# Designing a minibinder against outer membrane protein X

Target, outer membrane protein X: MKYKSVVLSILFASHVNAADLYLIAGGFSKHYDPAGQNEIHPSIGVQYDNFSVIYVQKNSIEKQSIQVSWSDDFYQSEWVNVGYRLGLATGYDTGTKFDDNKRTYHGVDWGHGIAPVAAIELTIPTPVPKLSIMVDGMWNAVVFGVKYQFN

Starting binder, 72 residues: NNDDSDLELFFEFARILLEAARENDDDDDDGDDEEERRRLKDILRRIRPIMKEHYGDDVPEDVFDLFESFLQ

Folding the sequences together gives this model.
Amino acid sequence: MKYKSVVLSILFASHVNAADLYLIAGGFSKHYDPAGQNEIHPSIGVQYDNFSVIYVQKNSIEKQSIQVSWSDDFYQSEWVNVGYRLGLATGYDTGTKFDDNKRTYHGVDWGHGIAPVAAIELTIPTPVPKLSIMVDGMWNAVVFGVKYQFN
Amino acid sequence: NNDDSDLELFFEFARILLEAARENDDDDDDGDDEEERRRLKDILRRIRPIMKEHYGDDVPEDVFDLFESFLQ
Repeated sequence: MKYKSVVLSILFASHVNAADLYLIAGGFSKHYDPAGQNEIHPSIGVQYDNFSVIYVQKNSIEKQSIQVSWSDDFYQSEWVNVGYRLGLATGYDTGTKFDDNKRTYHGVDWGHGIAPVAAIELTIPTPVPKLSIMVDGMWNAVVFGVKYQFN
Repeated sequence: NNDDSDLELFFEFARILLEAARENDDDDDDGDDEEERRRLKDILRRIRPIMKEHYGDDVPEDVFDLFESFLQ
């Protein structure tokens, strides 16, 4: 039980600053090994401090998805912040047909179409204040979006 | 202070997102891109006045316009 307590403490204690509120919008992806996946993911989300809820209209297998995730940066500079994003997403039911029924999803499904989210996330500032580009490197794809900090 | 108010805004925003997902539960593949885009724009339209009321002049109107264009 010691390692579970340590991991949980790290995730919740990684920020001691005032909470930030963000608007997230996505986006598109590029899969490393293309297999007919959808690469256009219109989405909108909200992040409070480390915790996000993101509505994805159409995921990689052409299904609606809700993501909940925890994110934190471990490197910060004027040019880029580097961090991670860990969470869960819906809409990844095993057996789902996509790409005009030419493909069947056999990827990760932890039950009820729930798949893990794990990414290294780059946050790249833009010339517009408080507006950044998000680049998430995942095991199967890179995903692009934007993030705006309200406060 | 602001942290409590921001958390309430987060839950209101999250609720709007989850309601959109539930209302869409049986409409997953019609290929009606305009309806799908309109739904995302409606989410932003619901959120925009809430954020403006809370943050006032600190939230530029151009940011919401940019996000609406990005989702087009």

The site is a largely hydrophobic face of the target's strands, including L21, L23, I44, V46, Y48, Y55 and V146, bordered by loop residues such as Q57, Q64 and F150. The binder lays three helices against it. All structures and outcomes here come from computation, with nothing measured in an assay.

Each step mutates the binder and compares the result with the best design so far.

## 1. V59A

My read on V59A is that predicted affinity hardly changes. Binder V59, in a loop, rests on target F150, while alanine makes no lasting contact. That contact seems dispensable, but the starting design stays.

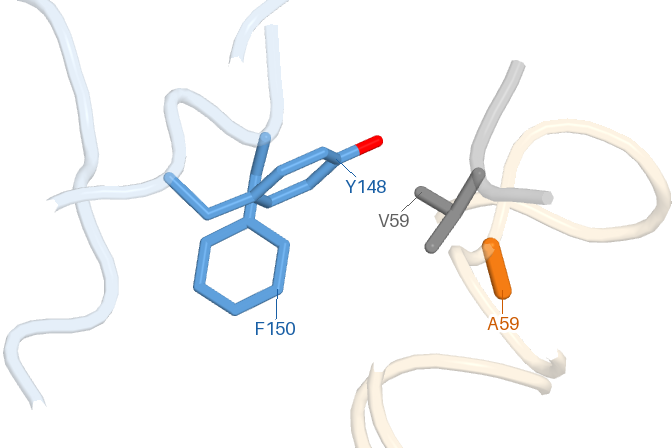
V59A near target Y148 and F150, with the old side chain gray, the new one orange and target residues blue. These views use one predicted model apiece and draw its polar contacts as dashes; the text follows the consensus of the predictions, so the two can differ.

## 2. L17Q

For the L17Q variant, computed affinity falls sharply. Binder L17, in helix 1, lies against target I44, G45, V53 and Y55. With glutamine, no reliable pose emerges, plausibly because this greasy patch offers a polar amide few hydrogen-bond partners. Leucine stays.

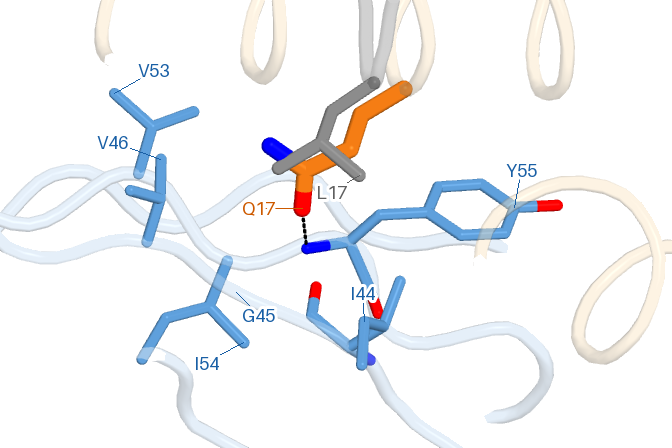
L17Q with target I44, G45, V53 and Y55.

## 3. L71Y

With L71Y, the binder is predicted to grip better. The leucine in helix 3 only grazes the target. Tyrosine reaches target P42 and I44 and hydrogen-bonds to the backbone of S43. Its ring and hydroxyl probably suit a spot offering both nonpolar surface and a polar partner. This becomes the best design so far.

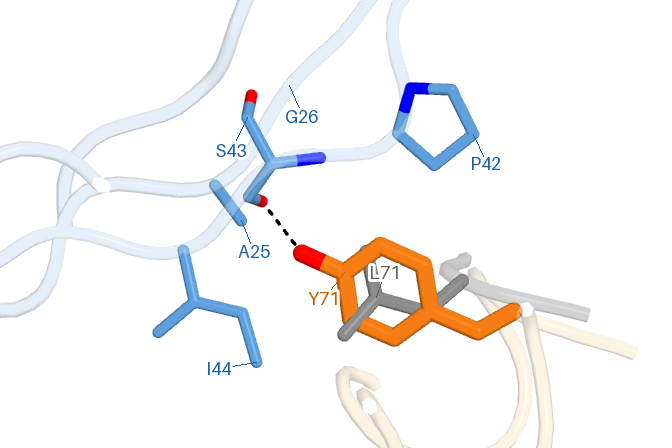
L71Y with target P42, S43 and I44.

## 4. D3N, E36R and L40M

Predicted affinity for the D3N, E36R and L40M variant goes up. In helix 2, binder M40 keeps leucine's contacts with target P42, I44, Y55 and Q57 and adds S43, perhaps through its flexible reach. Binder R36 meets target Q57 as glutamate did. In helix 1, N3 trades packing on target A18 for a hydrogen bond to the A19 backbone. We cannot apportion credit, and all three are carried forward.

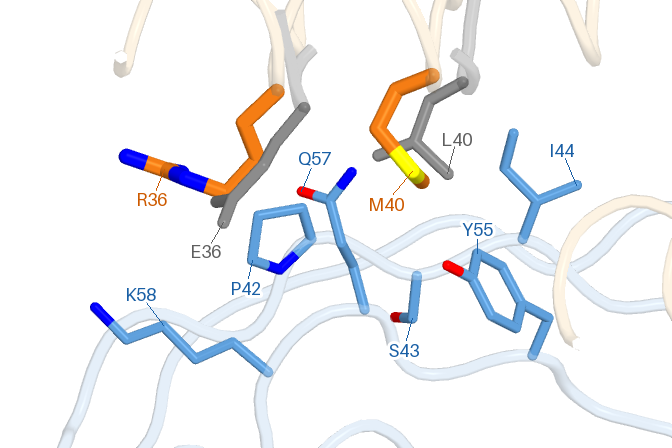
L40M and E36R with target P42, S43, I44, Y55, Q57 and K58.

## 5. D6S, L7T, F10L and R39V

The computed verdict on D6S, L7T, F10L and R39V is greatly reduced binding. No dependable pose remains. Binder D6, L7 and F10 all lean on target Y48, and F10 also spans L21, V46, Q47 and F51, whereas binder R39 only brushes target Q57. Shrinking the helix 1 cluster is the likely problem, though no single mutation is isolated. The set is dropped.

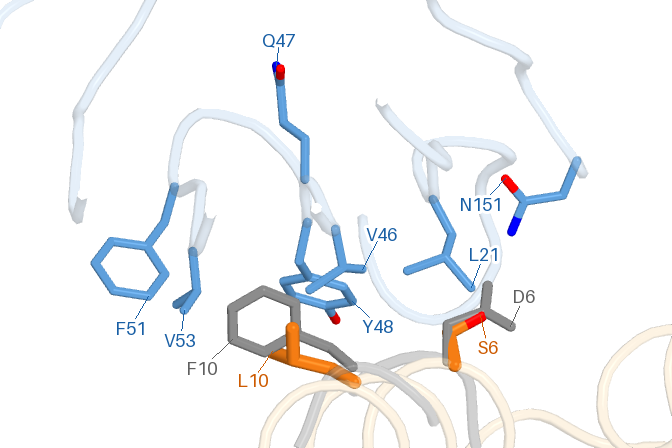
F10L and D6S with target L21, V46, Y48, F51 and N151.

## 6. F64M

My read on F64M is a probable loss in predicted affinity. Binder F64, in helix 3, only skims target F150, and methionine finds no stable contact. Meanwhile binder F13 loses target L23, I44 and G45. The effect may be indirect, through packing among the binder's helices. We keep the step 4 design.

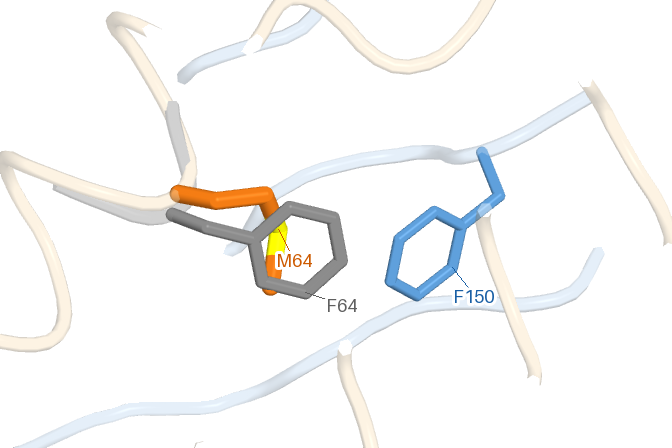
F64M beside target F150.

## 7. L7E, A20L and Y55L

For the L7E, A20L and Y55L variant, modelled affinity falls steeply. Binder E7 still touches target Y48, and L20 gains packing on target Y55. The binder's own Y55, in helix 2, loses target L21 and N151 on becoming leucine, keeping only F150. Binder F10 and M51 also lose target L21, so poorer coverage there may contribute. None is kept.

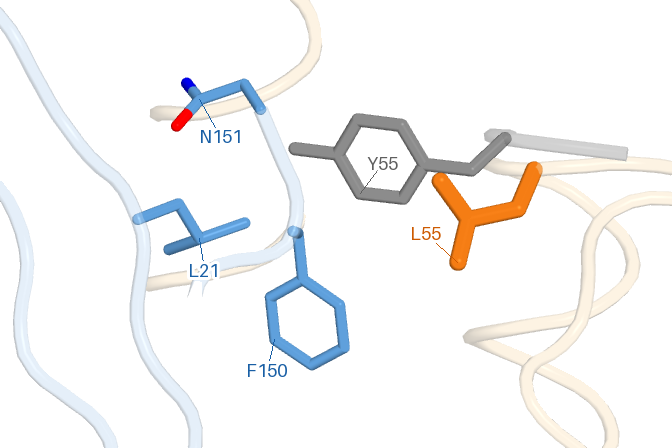
Binder Y55L with target L21, F150 and N151.

## 8. L18A, R39L, V59I and F67Y

With L18A, R39L, V59I and F67Y, the binder is expected to grip far worse. Binder A18 loses target I66 and I59 loses target F150, while L39 picks up target Y55. In helix 3, Y67 retains most of phenylalanine's packing and hydrogen-bonds to the backbones of target L23 and Y148. Those bonds may not repay burying a hydroxyl, but the cause is unresolved. All are discarded.

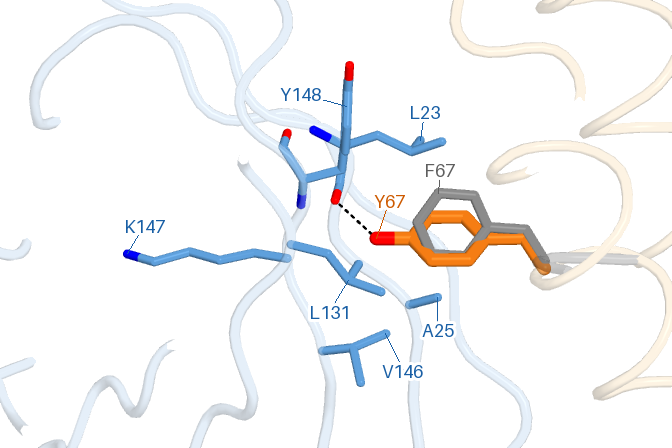
F67Y with target L23, A25, L131, V146 and Y148.

## 9. D6E, A21V and F67W

Predicted affinity for the D6E, A21V and F67W variant goes down. Binder E6 and V21 preserve the earlier contacts, with E6 adding target L21. Binder W67, however, retains only target A25, giving up L23, L131, V146 and Y148. Tryptophan is probably too bulky for the place phenylalanine occupies. The set is not adopted.

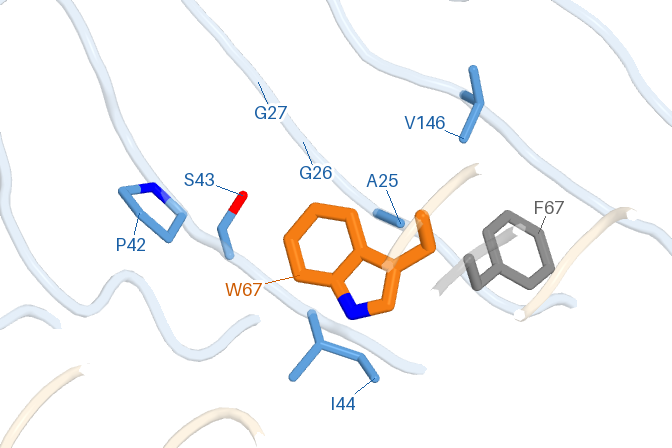
F67W with target A25, G26, G27 and V146.

## 10. D6S, M40S and I43L

The modelled verdict on D6S, M40S and I43L is much weaker binding. Binder S40 hydrogen-bonds to target Q57 but abandons methionine's packing across P42, S43, I44 and Y55. Binder S6 loses the hydrogen bond to target N151, while L43 keeps isoleucine's partners. The uncovered surface at position 40 is the leading suspect. We set these aside.

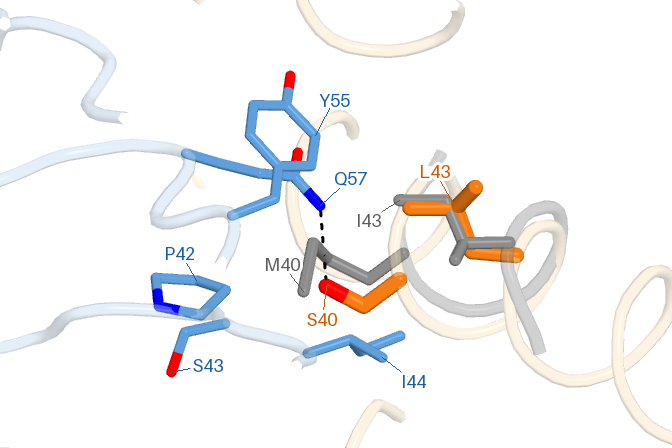
M40S and I43L with target P42, S43, I44, Y55 and Q57, the old binder laid onto the new pose.

## 11. A14Q, M51K and V63Y

My read on A14Q, M51K and V63Y is a large loss in predicted affinity. Binder Q14 still meets target V53, and Y63 still meets target Y148, but K51 loses target L21 and the whole pose shifts. Extra bulk at 14 and 63, or a charge beside target F150, could be responsible. None goes forward.

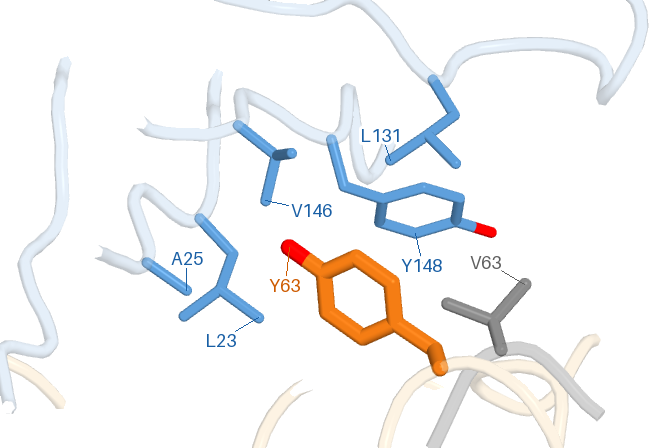
V63Y with target L23, L131, V146 and Y148.

## 12. L17V

For the L17V variant, computed affinity falls a long way. Valine keeps target Y55 but misses I44 and G45, and neighbouring binder F13 loses target L23, I44 and G45. Together with L17Q, this suggests that position 17 needs reach as well as hydrophobicity. Leucine remains.

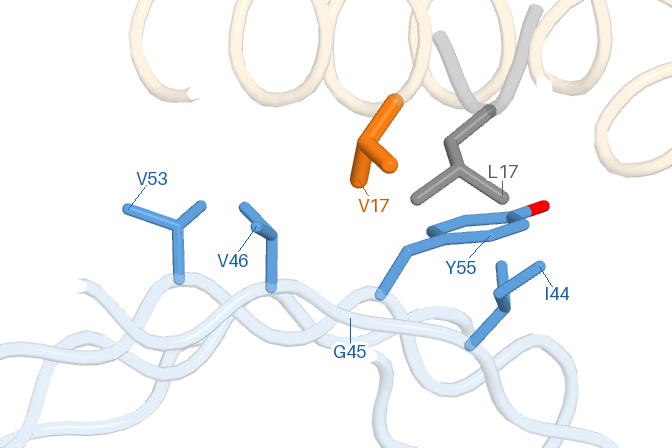
L17V with target I44, G45, V53 and Y55.

## 13. F10S, A14S, L18Y and R36Q

With F10S, A14S, L18Y and R36Q, the predicted grip is worse. Of the broad patch under binder F10, serine retains only target Y48. Binder S14 loosens from target V53, Y18 loses target I66, and Q36 meets target Q57 as before. Thinner hydrophobic packing along helix 1 is a reasonable explanation. The step 4 design stands.

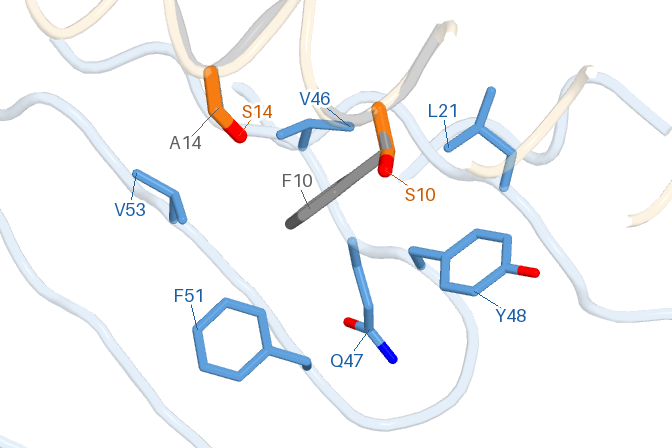
F10S and A14S with target L21, V46, Y48, F51 and V53.

## 14. F13L, D25Q and Y71L

Predicted affinity for the F13L, D25Q and Y71L variant goes down. Binder L13 keeps only target V46, losing L23, I44, G45 and F150, and loop position 25 remains marginal. Binder L71 still touches target P42 and I44 but cannot make tyrosine's hydrogen bonds to the G26 and S43 backbones. Reversing step 3 probably contributes. These mutations are dropped.

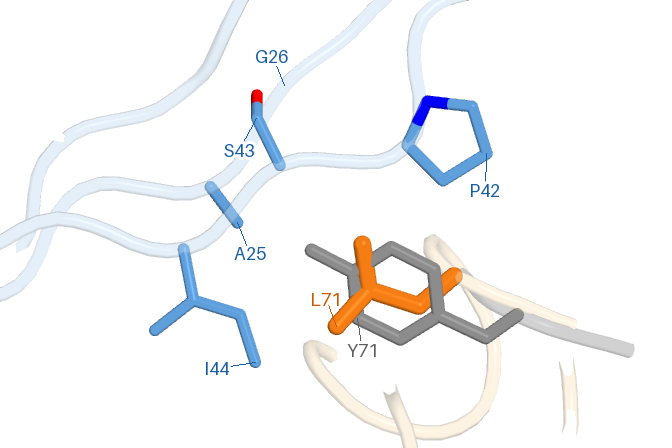
Y71L with target G26, P42, S43 and I44.

## 15. Y55M, F67L and F70Y

The computed verdict on Y55M, F67L and F70Y is reduced binding. Binder M55 retains only target F150, and L67 only target A25. Binder Y70 leaves target A25 and V146 and just grazes G26 and G27. Each position loses packing, so any could contribute. The original aromatics stay.

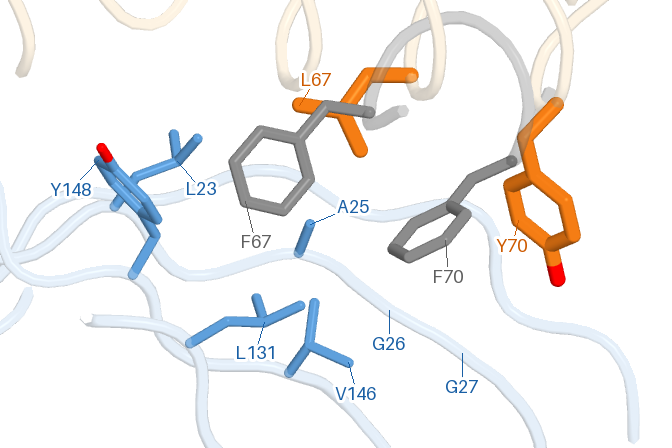
F67L and F70Y with target L23, A25, G26, G27, L131 and V146.

## 16. F13L

My read on F13L alone is probably no real difference in predicted affinity. Leucine again keeps only target V46, but binder F64 now settles on target L23 and F150, perhaps compensating. This points to the other mutations as the source of the loss in step 14. The best design so far is unchanged.

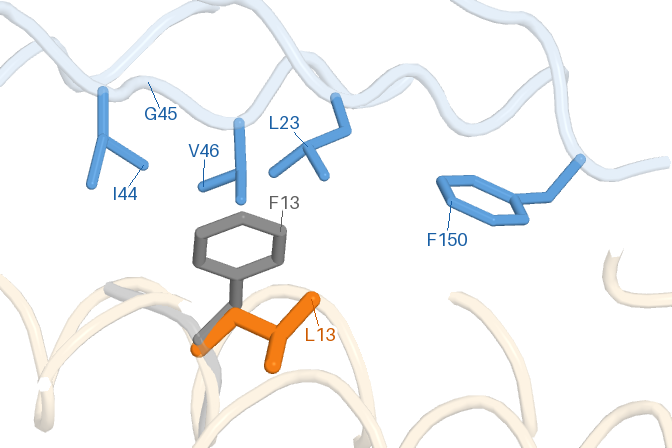
F13L with target L23, I44, G45, V46 and F150.

## 17. F13L, I47M, M51L and F64M

For the F13L, I47M, M51L and F64M variant, modelled affinity rises. Binder L13 withdraws to target V46, while M64 takes up target L23 and M47 packs against target I44, which isoleucine only brushed. Binder L51 keeps target F150 but loses L21.

Alone, F13L is neutral and F64M unfavorable, so the gain comes from the other mutations or from the combination. Possibly the smaller L13 leaves room that the methionines fill. All four are carried forward.

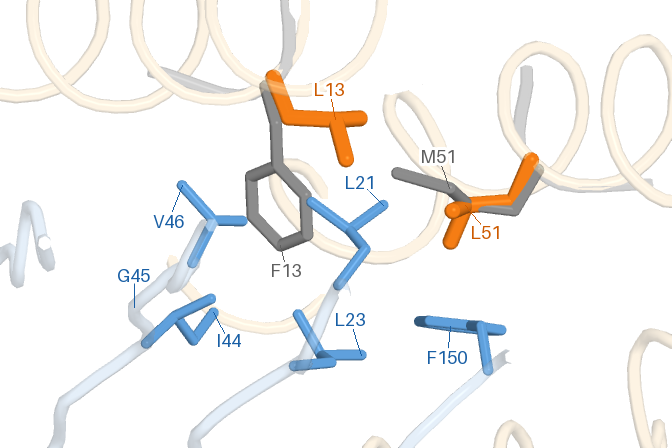
F13L and M51L with target L21, L23, I44, V46 and F150.

## 18. L17I, N24S and Y55F

With L17I, N24S and Y55F, the binder is predicted to grip worse. Binder I17 exchanges target V53 for V46, and S24 hydrogen-bonds to target Y55 and Q64. Binder F55 keeps tyrosine's partners. Elsewhere, binder A14 loses target V53 and Y71 loses its bond to target G26. Isoleucine's branching may disturb the fit, but the contacts give no clear explanation. The set is not kept.

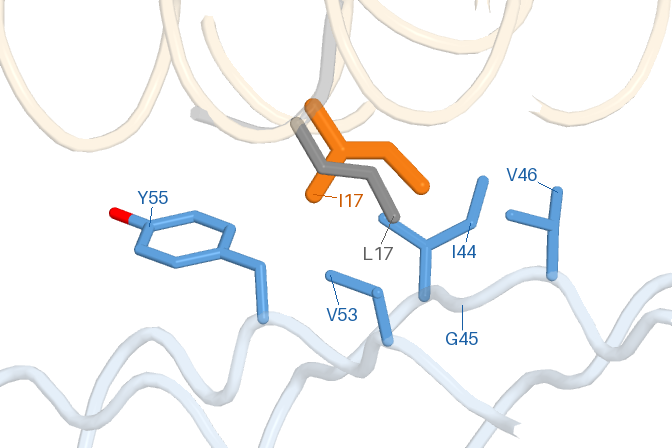
L17I with target I44, G45, V46, V53 and Y55.

## What this target wants from a binder

The best design overall comes from step 17. It carries D3N, F13L, E36R, L40M, I47M, M51L, F64M and L71Y, has a confidently modelled interface, and is predicted to bind far better than the start.

Final binder: NNNDSDLELFFELARILLEAARENDDDDDDGDDEERRRRMKDILRRMRPILKEHYGDDVPEDVMDLFESFYQ

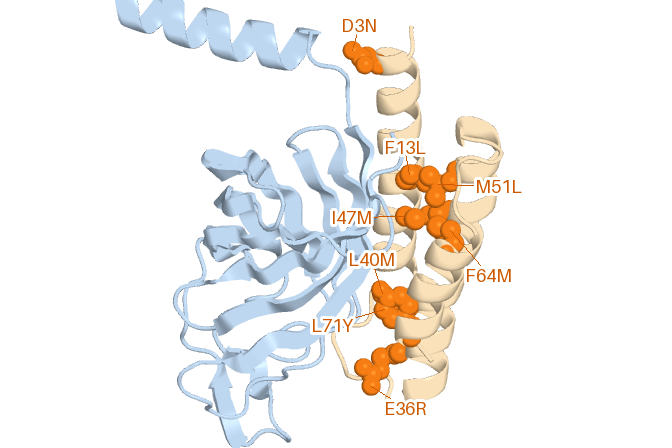
The final complex, target pale blue and binder pale orange, with side chains that differ from the start as orange spheres.

The predictions favor well-fitted hydrophobic side chains across the strands. The clearest evidence supports leucine at binder position 17, over target I44 and G45, and tyrosine at 71, which combines packing with hydrogen bonds to the target backbone.

Grouped mutations suggest, less firmly, keeping binder F10 against target V46, Y48 and F51, and binder F67 against target L23, L131 and V146. They also favor a long nonpolar residue such as methionine at 40, and tyrosine at 55 over target L21 and F150. Binder positions 13, 47, 51 and 64 are best treated as one nonpolar group.

The predictions argue against a shorter or polar residue at 17, serine at 10 or 40, and the tested replacements for F67. Added hydrogen bonds do not appear to make up for lost packing on this surface.